The chemical problem at this site on thioredoxin 1 from Alicyclobacillus was how to grip a surface with little exposed hydrophobic material. A short helical stretch offered a pair of valines and a lysine, while the neighbouring loops and strands offered largely serines, glutamines, histidines and backbone groups. Polar groups like these are already well served by water, so a binder that covers them has to replace the hydrogen bonds it takes away.

Target sequence: MTELQCITSENVSVLAVKHSHLFLLADADWCEASQLFRKVVDEVRKECPDQFFWACIQADKEEDFCNRYGVQAVPSLLIFLQGSLFRRMVGYKSKEDLISQLADVWIQ

Starting nanobody: QVQLVESGGALVQPGGSLRLSCAASGFTVSSYLMRWYRQAPGKEREWVAGMAAGEGRTSYEDSVKGRFTISRDDARNTVYLQMNSLKPEDTAVYYCNVNARRQYWGQGTQVTVSS

The two are predicted to dock like this:
């Protein structure tokens, strides 16, 4: 399993239209909740289909991204489907909670 | 049933233009992310362009930006790829793609750019 790829605001626009399913973790290195949630995300993505694309973005360094997608807090998980933002999940979630909240996306 | 049929591939000289078509049935093209891929001999299939569902925001692989344009005719349920300023490295089989519960691919259309 590869390290979660870190991307920039410019990359989000391309990746959202390149992949039918994009899961984007907005986090910050200084935020303890973000550090903990990144570990949960790493565990969850191991159980996902390979064609789901996962990435992270440093929200504290990518102001354009946060303004465009309404990200006001970290951690946040943004789910893009079919080229458009489908869901934004704010705050830390346990592995079980995250899996439960992805169930309708997962089945698609 | 979902079906994608590409057409418009041809042999053209460098600097030439082509328009590819992808006729879709079994779904509405405006409701899904529509993508073009290409595969040159001996290489992996690579993404070329995409058009998002709804308002249809587009994006392109760096090597084709400014030369290729993806578009959509919702009344005809058809997606296009306008290819201008063609180069020998654009030679490939071009595929239309959609992910609607699963991946669907057309059979492809051959584009050859050669003098």
């Amino acid at each position: 399993m590869t390290e979660l790829q870190c991307i920039t605001s410019e990359n989000v626009s391309v990746l959202a239209v390149k992949h039918s399913h994009l899961f984007l973790l907005a986090d910050a290195d200084w935020c303890e909740a973000s550090q903990l949630f990144r570990k949960v995300v790493d565990e969850v993505r191991k159980e996902c289909p390979d064609q789901f694309f996962w990435a992270c973005i440093q929200a504290d360094k990518e102001e354009d991204f946060c303004n465009r997608y309404g990200v006001q807090a970290v951690p946040s998980l943004l789910i893009f489907l079919q080229g458009s933002l489908f869901r934004r999940m704010v705050g830390y979630k346990s592995k079980e909670d995250l899996i439960s909240q992805l169930a309708d996306v997962w089945i698609q | 049933q979902v079906q994608l049929v590409e057409s418009g591939g041809a042999l053209v000289q460098p600097g030439g233009s082509l328009r590819l078509s992808c006729a879709a049935s079994g779904f509405t093209v405006s409701s899904y992310l529509m993508r073009w891929y290409r595969q040159a001999p001996g290489k992996e299939r690579e993404w070329v362009a995409g058009m998002a569902a709804g308002e249809g925001r587009t994006s392109y692989e760096d090597s084709v930006k400014g030369r290729f344009t993806i578009s959509r005719d919702d009344a005809r349920n058809t997606v296009y790829l306008q290819m201008n300023s063609l180069k020998p490295e654009d030679t490939a089989v071009y595929y239309c793609n959609v992910n609607a519960r699963r991946q669907y691919w057309g059979q492809g259309t051959q584009v050859t750019v050669s003098s």

All structures and binding outcomes here were predicted by a computer model, and none was measured. Residues are numbered sequentially along each chain, without an antibody numbering scheme.

At the start, the binder's CDR1 and CDR2 loops met the target around Val17, Gln82 and Gly83. Its framework residue Trp47 lay against the target's Val14 and Lys18, and Asn99 in CDR3 reached the target's Ser20.

## Trial 1: position 33

Changing the binder's Leu33 to Asn, in CDR1, was predicted to weaken binding greatly. The leucine had nestled among the target's Val17, Ser20 and Gln82, with its backbone hydrogen-bonded to Gln82. With asparagine, the model could not place the binder reliably. A polar amide was probably a poor substitute for a hydrocarbon fitted against the valine.

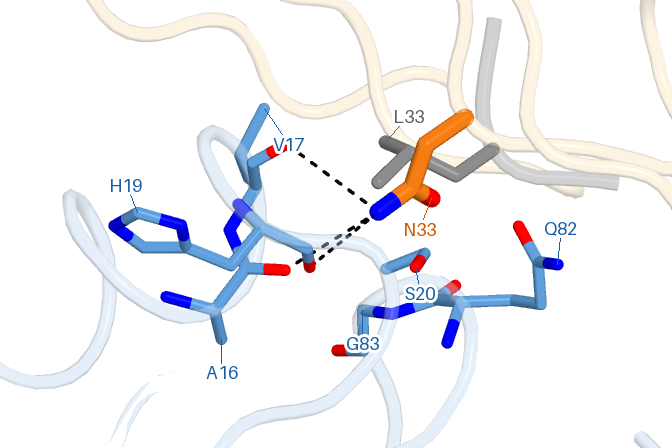
Leu33 to Asn near the target's Val17, Ser20 and Gln82, with the old side chain in gray, the new one in orange and target residues in blue. In every panel, a dashed line is a polar contact in that particular model; a bond that most other predictions lack is treated as absent in the text.

## Trial 2: positions 52 and 57

Two CDR2 edits, Ala52 to Asn and Arg57 to Gln, gave a design inferior by the score. Asn52 kept the alanine's contact with the target's Gly83 and added hydrogen bonds to that residue's backbone and to Ser84. Arg57 had rested on the target's Ser13 and bonded to its backbone, whereas Gln57 only grazed Val17. Losing the arginine's reach may have outweighed the new bonds, but the two effects could not be separated.

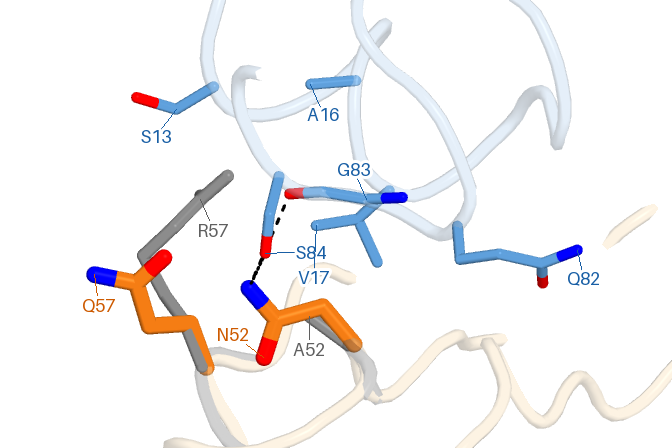
Ala52 to Asn and Arg57 to Gln, with the target's Ser13, Val17, Gly83 and Ser84.

## Trial 3: position 35

Predicted binding weakened when Arg35 in CDR1 was changed to Gln. The arginine had donated a hydrogen bond to the backbone of the target's Lys18, and glutamine bonded to the backbone of both Val17 and Lys18. These contacts did not explain the decline. One possibility is that a positive charge suited the carbonyls at this end of the helix better than a neutral amide did.

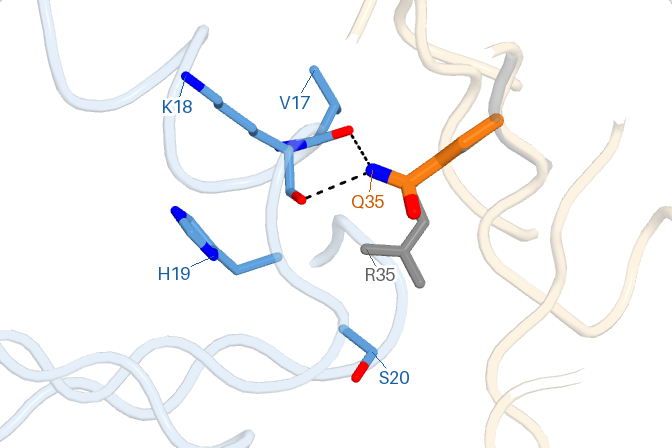
Arg35 to Gln beside the target's Val17 and Lys18.

## Trial 4: position 53

The edit Ala53 to Arg, in CDR2, proved superior by the score. Alanine had contributed a backbone-to-backbone hydrogen bond with the target's Gln82. Arginine preserved it and also laid its side chain against Leu81 and Gln82. The gain probably came from the long side chain covering surface that a methyl group could not reach. Arg53 was carried forward in the new best design so far.

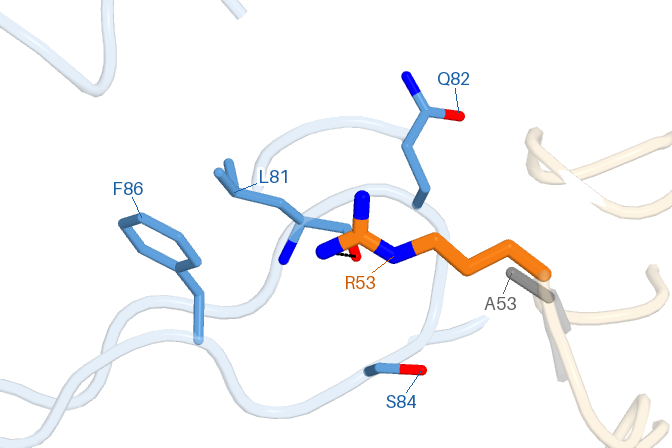
Arg53 in place of Ala53, with the target's Leu81, Gln82, Ser84 and Phe86.

## Trial 5: position 59

With Ser59 changed to Leu in CDR2, the design was far inferior by the score to the best design so far. Serine had sat against the target's Val17, and the leucine variant had no dependable binding arrangement. A valine neighbour might seem to invite a hydrophobic partner, but leucine may have been too bulky here, or unsuited to the nearby polar groups.

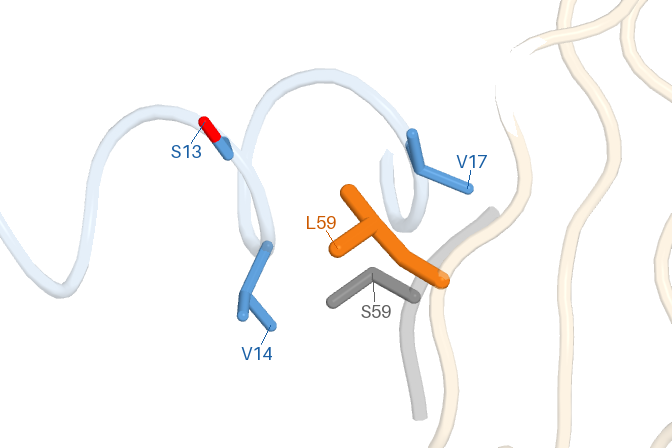
Ser59 to Leu alongside the target's Ser13, Val14 and Val17.

## Trial 6: positions 32 and 57

Combining Tyr32 to Gly in CDR1 with Arg57 to His was predicted to weaken binding sharply. Tyrosine had leaned on the target's Gln82, which glycine hardly reached. In the best design so far, Arg57 bridged the backbones of the target's Ser13 and Gly83, despite lying near the like charge of its Arg68. Histidine kept the Gly83 bond and touched Val17, but lost the link to Ser13. Either loss could have mattered, and glycine may also have loosened CDR1.

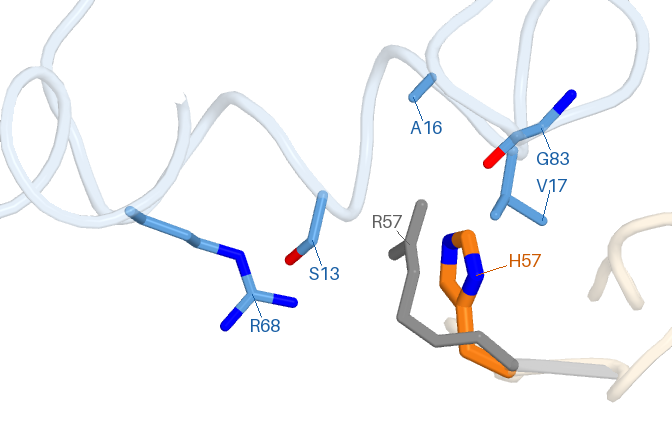
Arg57 to His among the target's Ser13, Val17, Arg68 and Gly83.

## Trial 7: positions 35 and 57

Arg35 to Leu together with Arg57 to Lys was inferior by the score. Leu35 pressed against the target's Lys18 but had no side-chain donor for its backbone. Lys57 retained a positive charge, yet exchanged the bonds to Ser13 and Gly83 for simple contact with Val17. Both edits thus removed a guanidinium group that had engaged the target's backbone, a plausible shared cause of the decline.

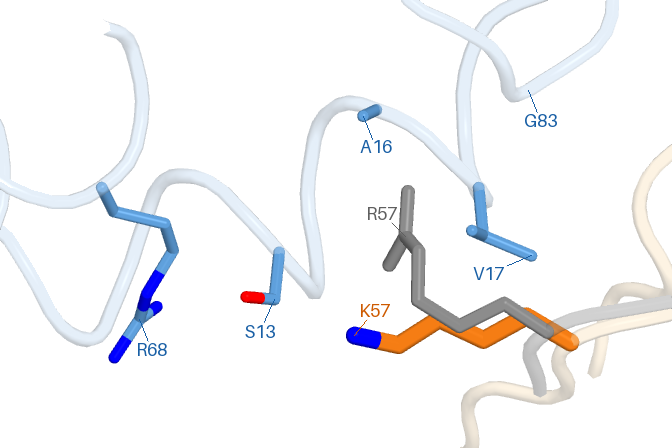
Arg57 to Lys, shown with the target's Ser13, Val17, Arg68 and Gly83.

## Trial 8: position 52

Changing Ala52 to Ser left predicted binding essentially unchanged. Serine sat against the target's Gly83 just as alanine had, and its hydroxyl added no hydrogen bond to the target. The position appeared to accept either small residue, and the best design so far kept alanine.

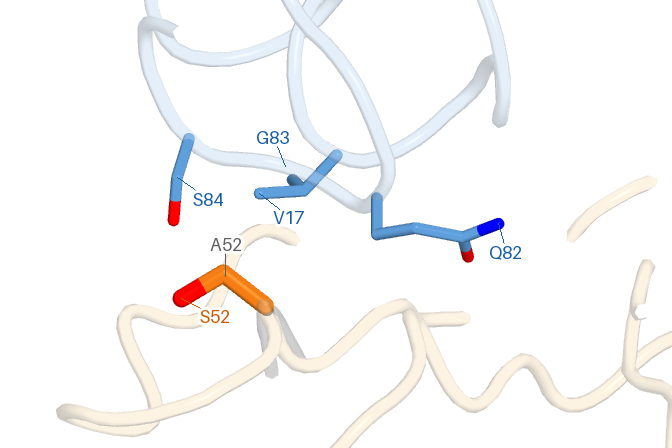
Ala52 to Ser next to the target's Gln82, Gly83 and Ser84.

## Trial 9: position 33

A large drop in predicted binding followed the edit Leu33 to Arg. Where leucine had fitted among the target's Val17, Ser20 and Gln82, arginine yielded no credible model of the complex. This position lay in the middle of the interface, where a long, charged side chain would probably struggle to find either room or water.

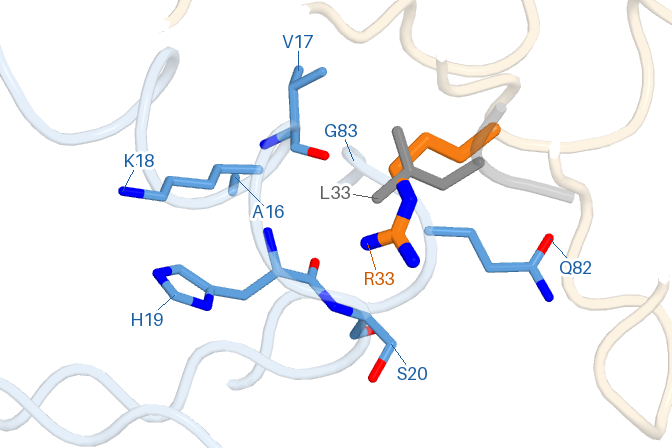
Leu33 to Arg amid the target's Val17, Lys18, Ser20 and Gln82.

## Trial 10: positions 57 and 100

The score rated Arg57 to Ser, paired with Ala100 to Gly in CDR3, as inferior. Serine gave up the bonds to the target's Ser13 and Gly83 and merely brushed Val17. Ala100 had made no lasting contact, and glycine came only marginally near the target's His21, Gln82 and Gln108. Any relief from removing the charge near the target's Arg68 apparently failed to offset the lost bonds or the added flexibility in CDR3.

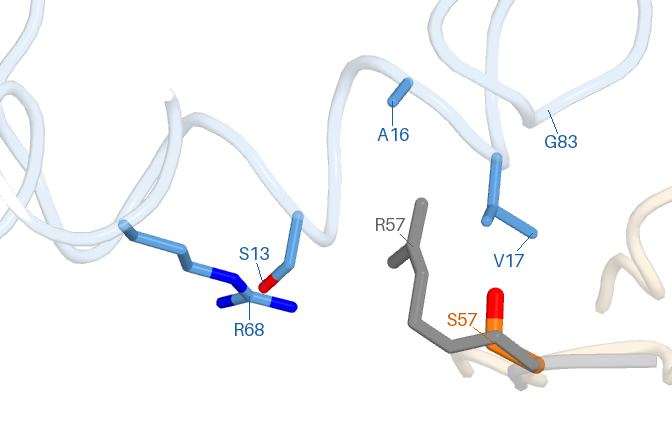
Arg57 to Ser, with the target's Ser13, Val17, Arg68 and Gly83.

## Trial 11: position 52

Ala52 to Leu was far inferior by the score. The alanine's methyl group had lain against the target's Gly83, and with leucine the model settled on no trustworthy complex. Glycine lets a partner come right up to the backbone, which probably left little space for a branched hydrocarbon. Serine had been tolerated here, and asparagine had at least stayed docked, perhaps because it could bond to that backbone.

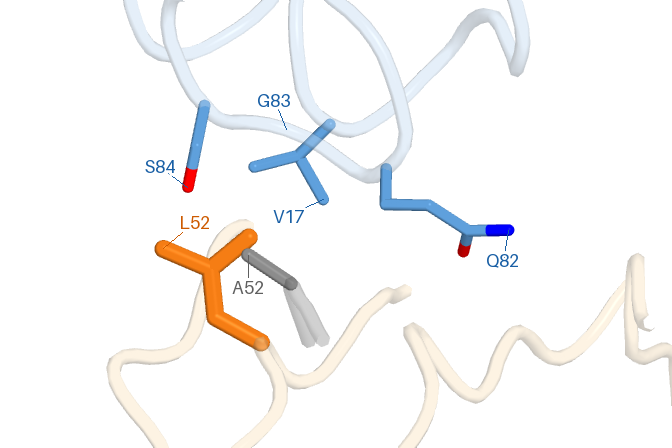
Ala52 to Leu facing the target's Gln82, Gly83 and Ser84.

## Trial 12: positions 33 and 57

Together, Leu33 to His and Arg57 to Lys were predicted to weaken binding severely. No reliable placement remained to compare with the leucine's central packing or the arginine's backbone bonds. Lys57 had been compatible with a docked complex in trial 7, while the earlier Leu33 edits had not. That pointed toward the polar histidine ring as the larger problem, without isolating it.

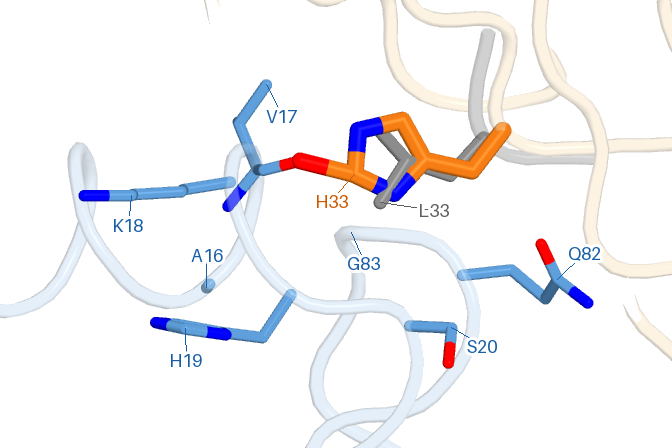
Leu33 to His near the target's Val17, Ser20, Gln82 and Gly83.

## Trial 13: positions 32 and 99

Tyr32 to Arg and Asn99 to Phe, made together, were predicted to strengthen binding. Arg32 lay against the target's Gln82, as tyrosine had. Asn99 had been hydrogen-bonding to the target's Ser20 and Gln51. Phenylalanine surrendered those bonds but spread across Ser20, His21, Gln51 and Gln108, keeping its backbone bond to Gln82.

An aromatic face can rest well on histidine rings and glutamine side chains, so broader coverage was a reasonable explanation, although neither edit was tested alone. Both joined Arg53 in the best design so far.

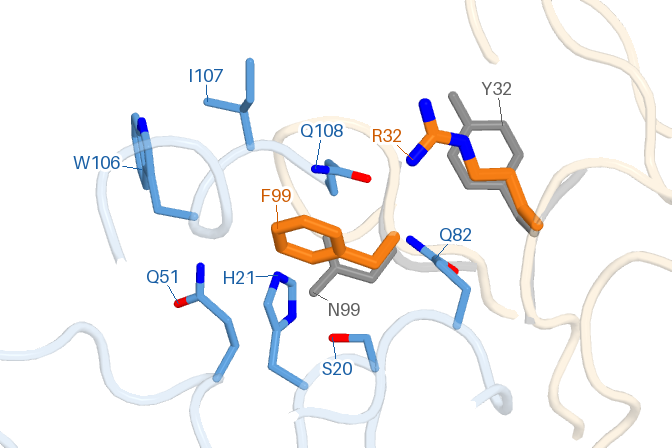
Asn99 to Phe and Tyr32 to Arg, with the target's Ser20, His21, Gln51, Gln82 and Gln108.

## Trial 14: position 35

Replacing Arg35 with His made the design markedly inferior by the score. Histidine bonded to the backbone of the target's Val17 and Lys18 and lay against Lys18, a seemingly fuller set of contacts than arginine's. Elsewhere, however, the binder's Arg57 lost both its packing and its backbone bond at Ser13. The shorter ring may have shifted the binder along the helix, trading local contact for a more distant anchor.

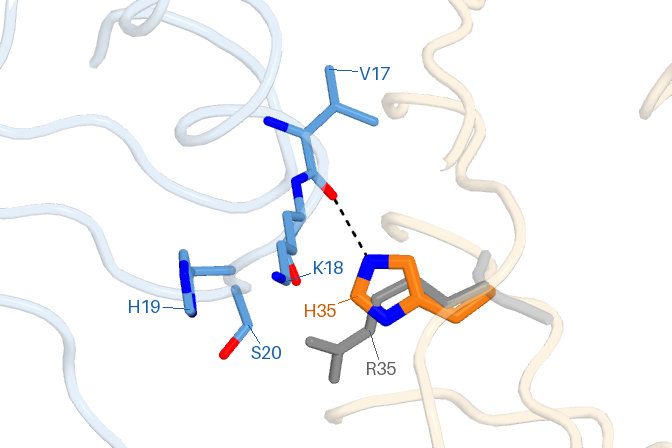
Arg35 to His beside the target's Val17, Lys18 and His19.

## Trial 15: positions 33 and 35

The CDR1 pair Leu33 to Met and Arg35 to Phe was predicted to weaken binding substantially. The model found no convincing way to dock this variant. Methionine stayed hydrophobic but lacked leucine's branched shape, and phenylalanine could not donate the hydrogen bond to the target's Lys18 backbone. Because both changed at once, methionine's own suitability remained unknown.

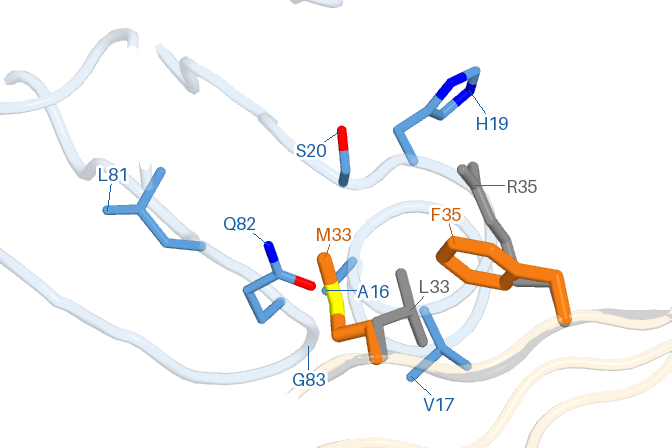
Leu33 to Met and Arg35 to Phe, overlaid on the earlier design's pose, with the target's Val17, Ser20 and Gln82.

## Trial 16: position 59

Ser59 to Asp came out superior by the score. In place of serine's contact with the target's Val17, aspartate hydrogen-bonded to Ser13 and to the backbone of Val14, against which it also packed. The binder's Arg57 gained a bond to the Ser13 side chain as well. A short carboxylate suits the exposed backbone NH groups and hydroxyls near the start of a helix, which may explain why it helped where the similarly branched but nonpolar leucine did not. Asp59 was kept.

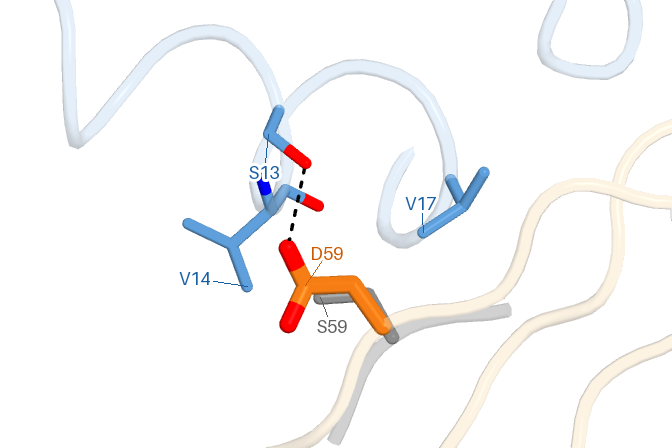
Ser59 to Asp with the target's Ser13, Val14 and Val17.

The design from trial 16 was the best overall, combining Tyr32 to Arg, Ala53 to Arg, Ser59 to Asp and Asn99 to Phe. It was far superior to the start by the score, and its interface was modelled with confidence.

Final nanobody: QVQLVESGGALVQPGGSLRLSCAASGFTVSSRLMRWYRQAPGKEREWVAGMARGEGRTDYEDSVKGRFTISRDDARNTVYLQMNSLKPEDTAVYYCNVFARRQYWGQGTQVTVSS

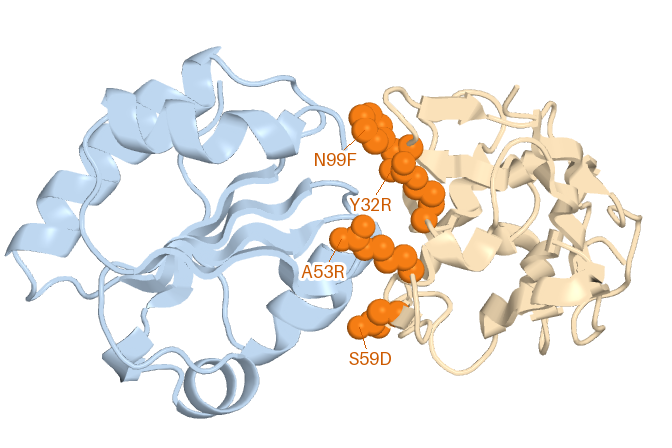
The final complex, with the target in pale blue, the binder in pale orange and the side chains that differ from the start as orange spheres.

## What this target wants from a binder

At the centre, the predictions favored the binder's Leu33 against the target's Val17, Ser20 and Gln82, with a small residue, Ala or Ser, at position 52 opposite Gly83. The target's Gln82 was a hub for hydrogen bonds from the binder's backbone at positions 33, 53 and 99.

Along the target's helix, they favored Arg35 bonding to the Lys18 backbone, Arg57 reaching Ser13, and Asp59 engaging Ser13 and Val14. The case for Arg57 was less direct, since it was only replaced alongside other edits. The binder's Trp47 covered Val14, Val17 and Lys18 in the final model but was never varied.

Around the rim, they favored larger side chains: Arg53 along Gln82 and, as a jointly tested pair, Arg32 on Gln82 and Phe99 across Ser20, His21, Gln51 and Gln108.

The predictions argued against polar or charged residues at position 33, leucine at 52 or 59, and giving up the arginines at 35 and 57. Extra hydrogen bonds alone did not ensure better predicted binding; the favored edits added contact while leaving the existing backbone anchors at Ser13, Lys18 and Gln82 in place.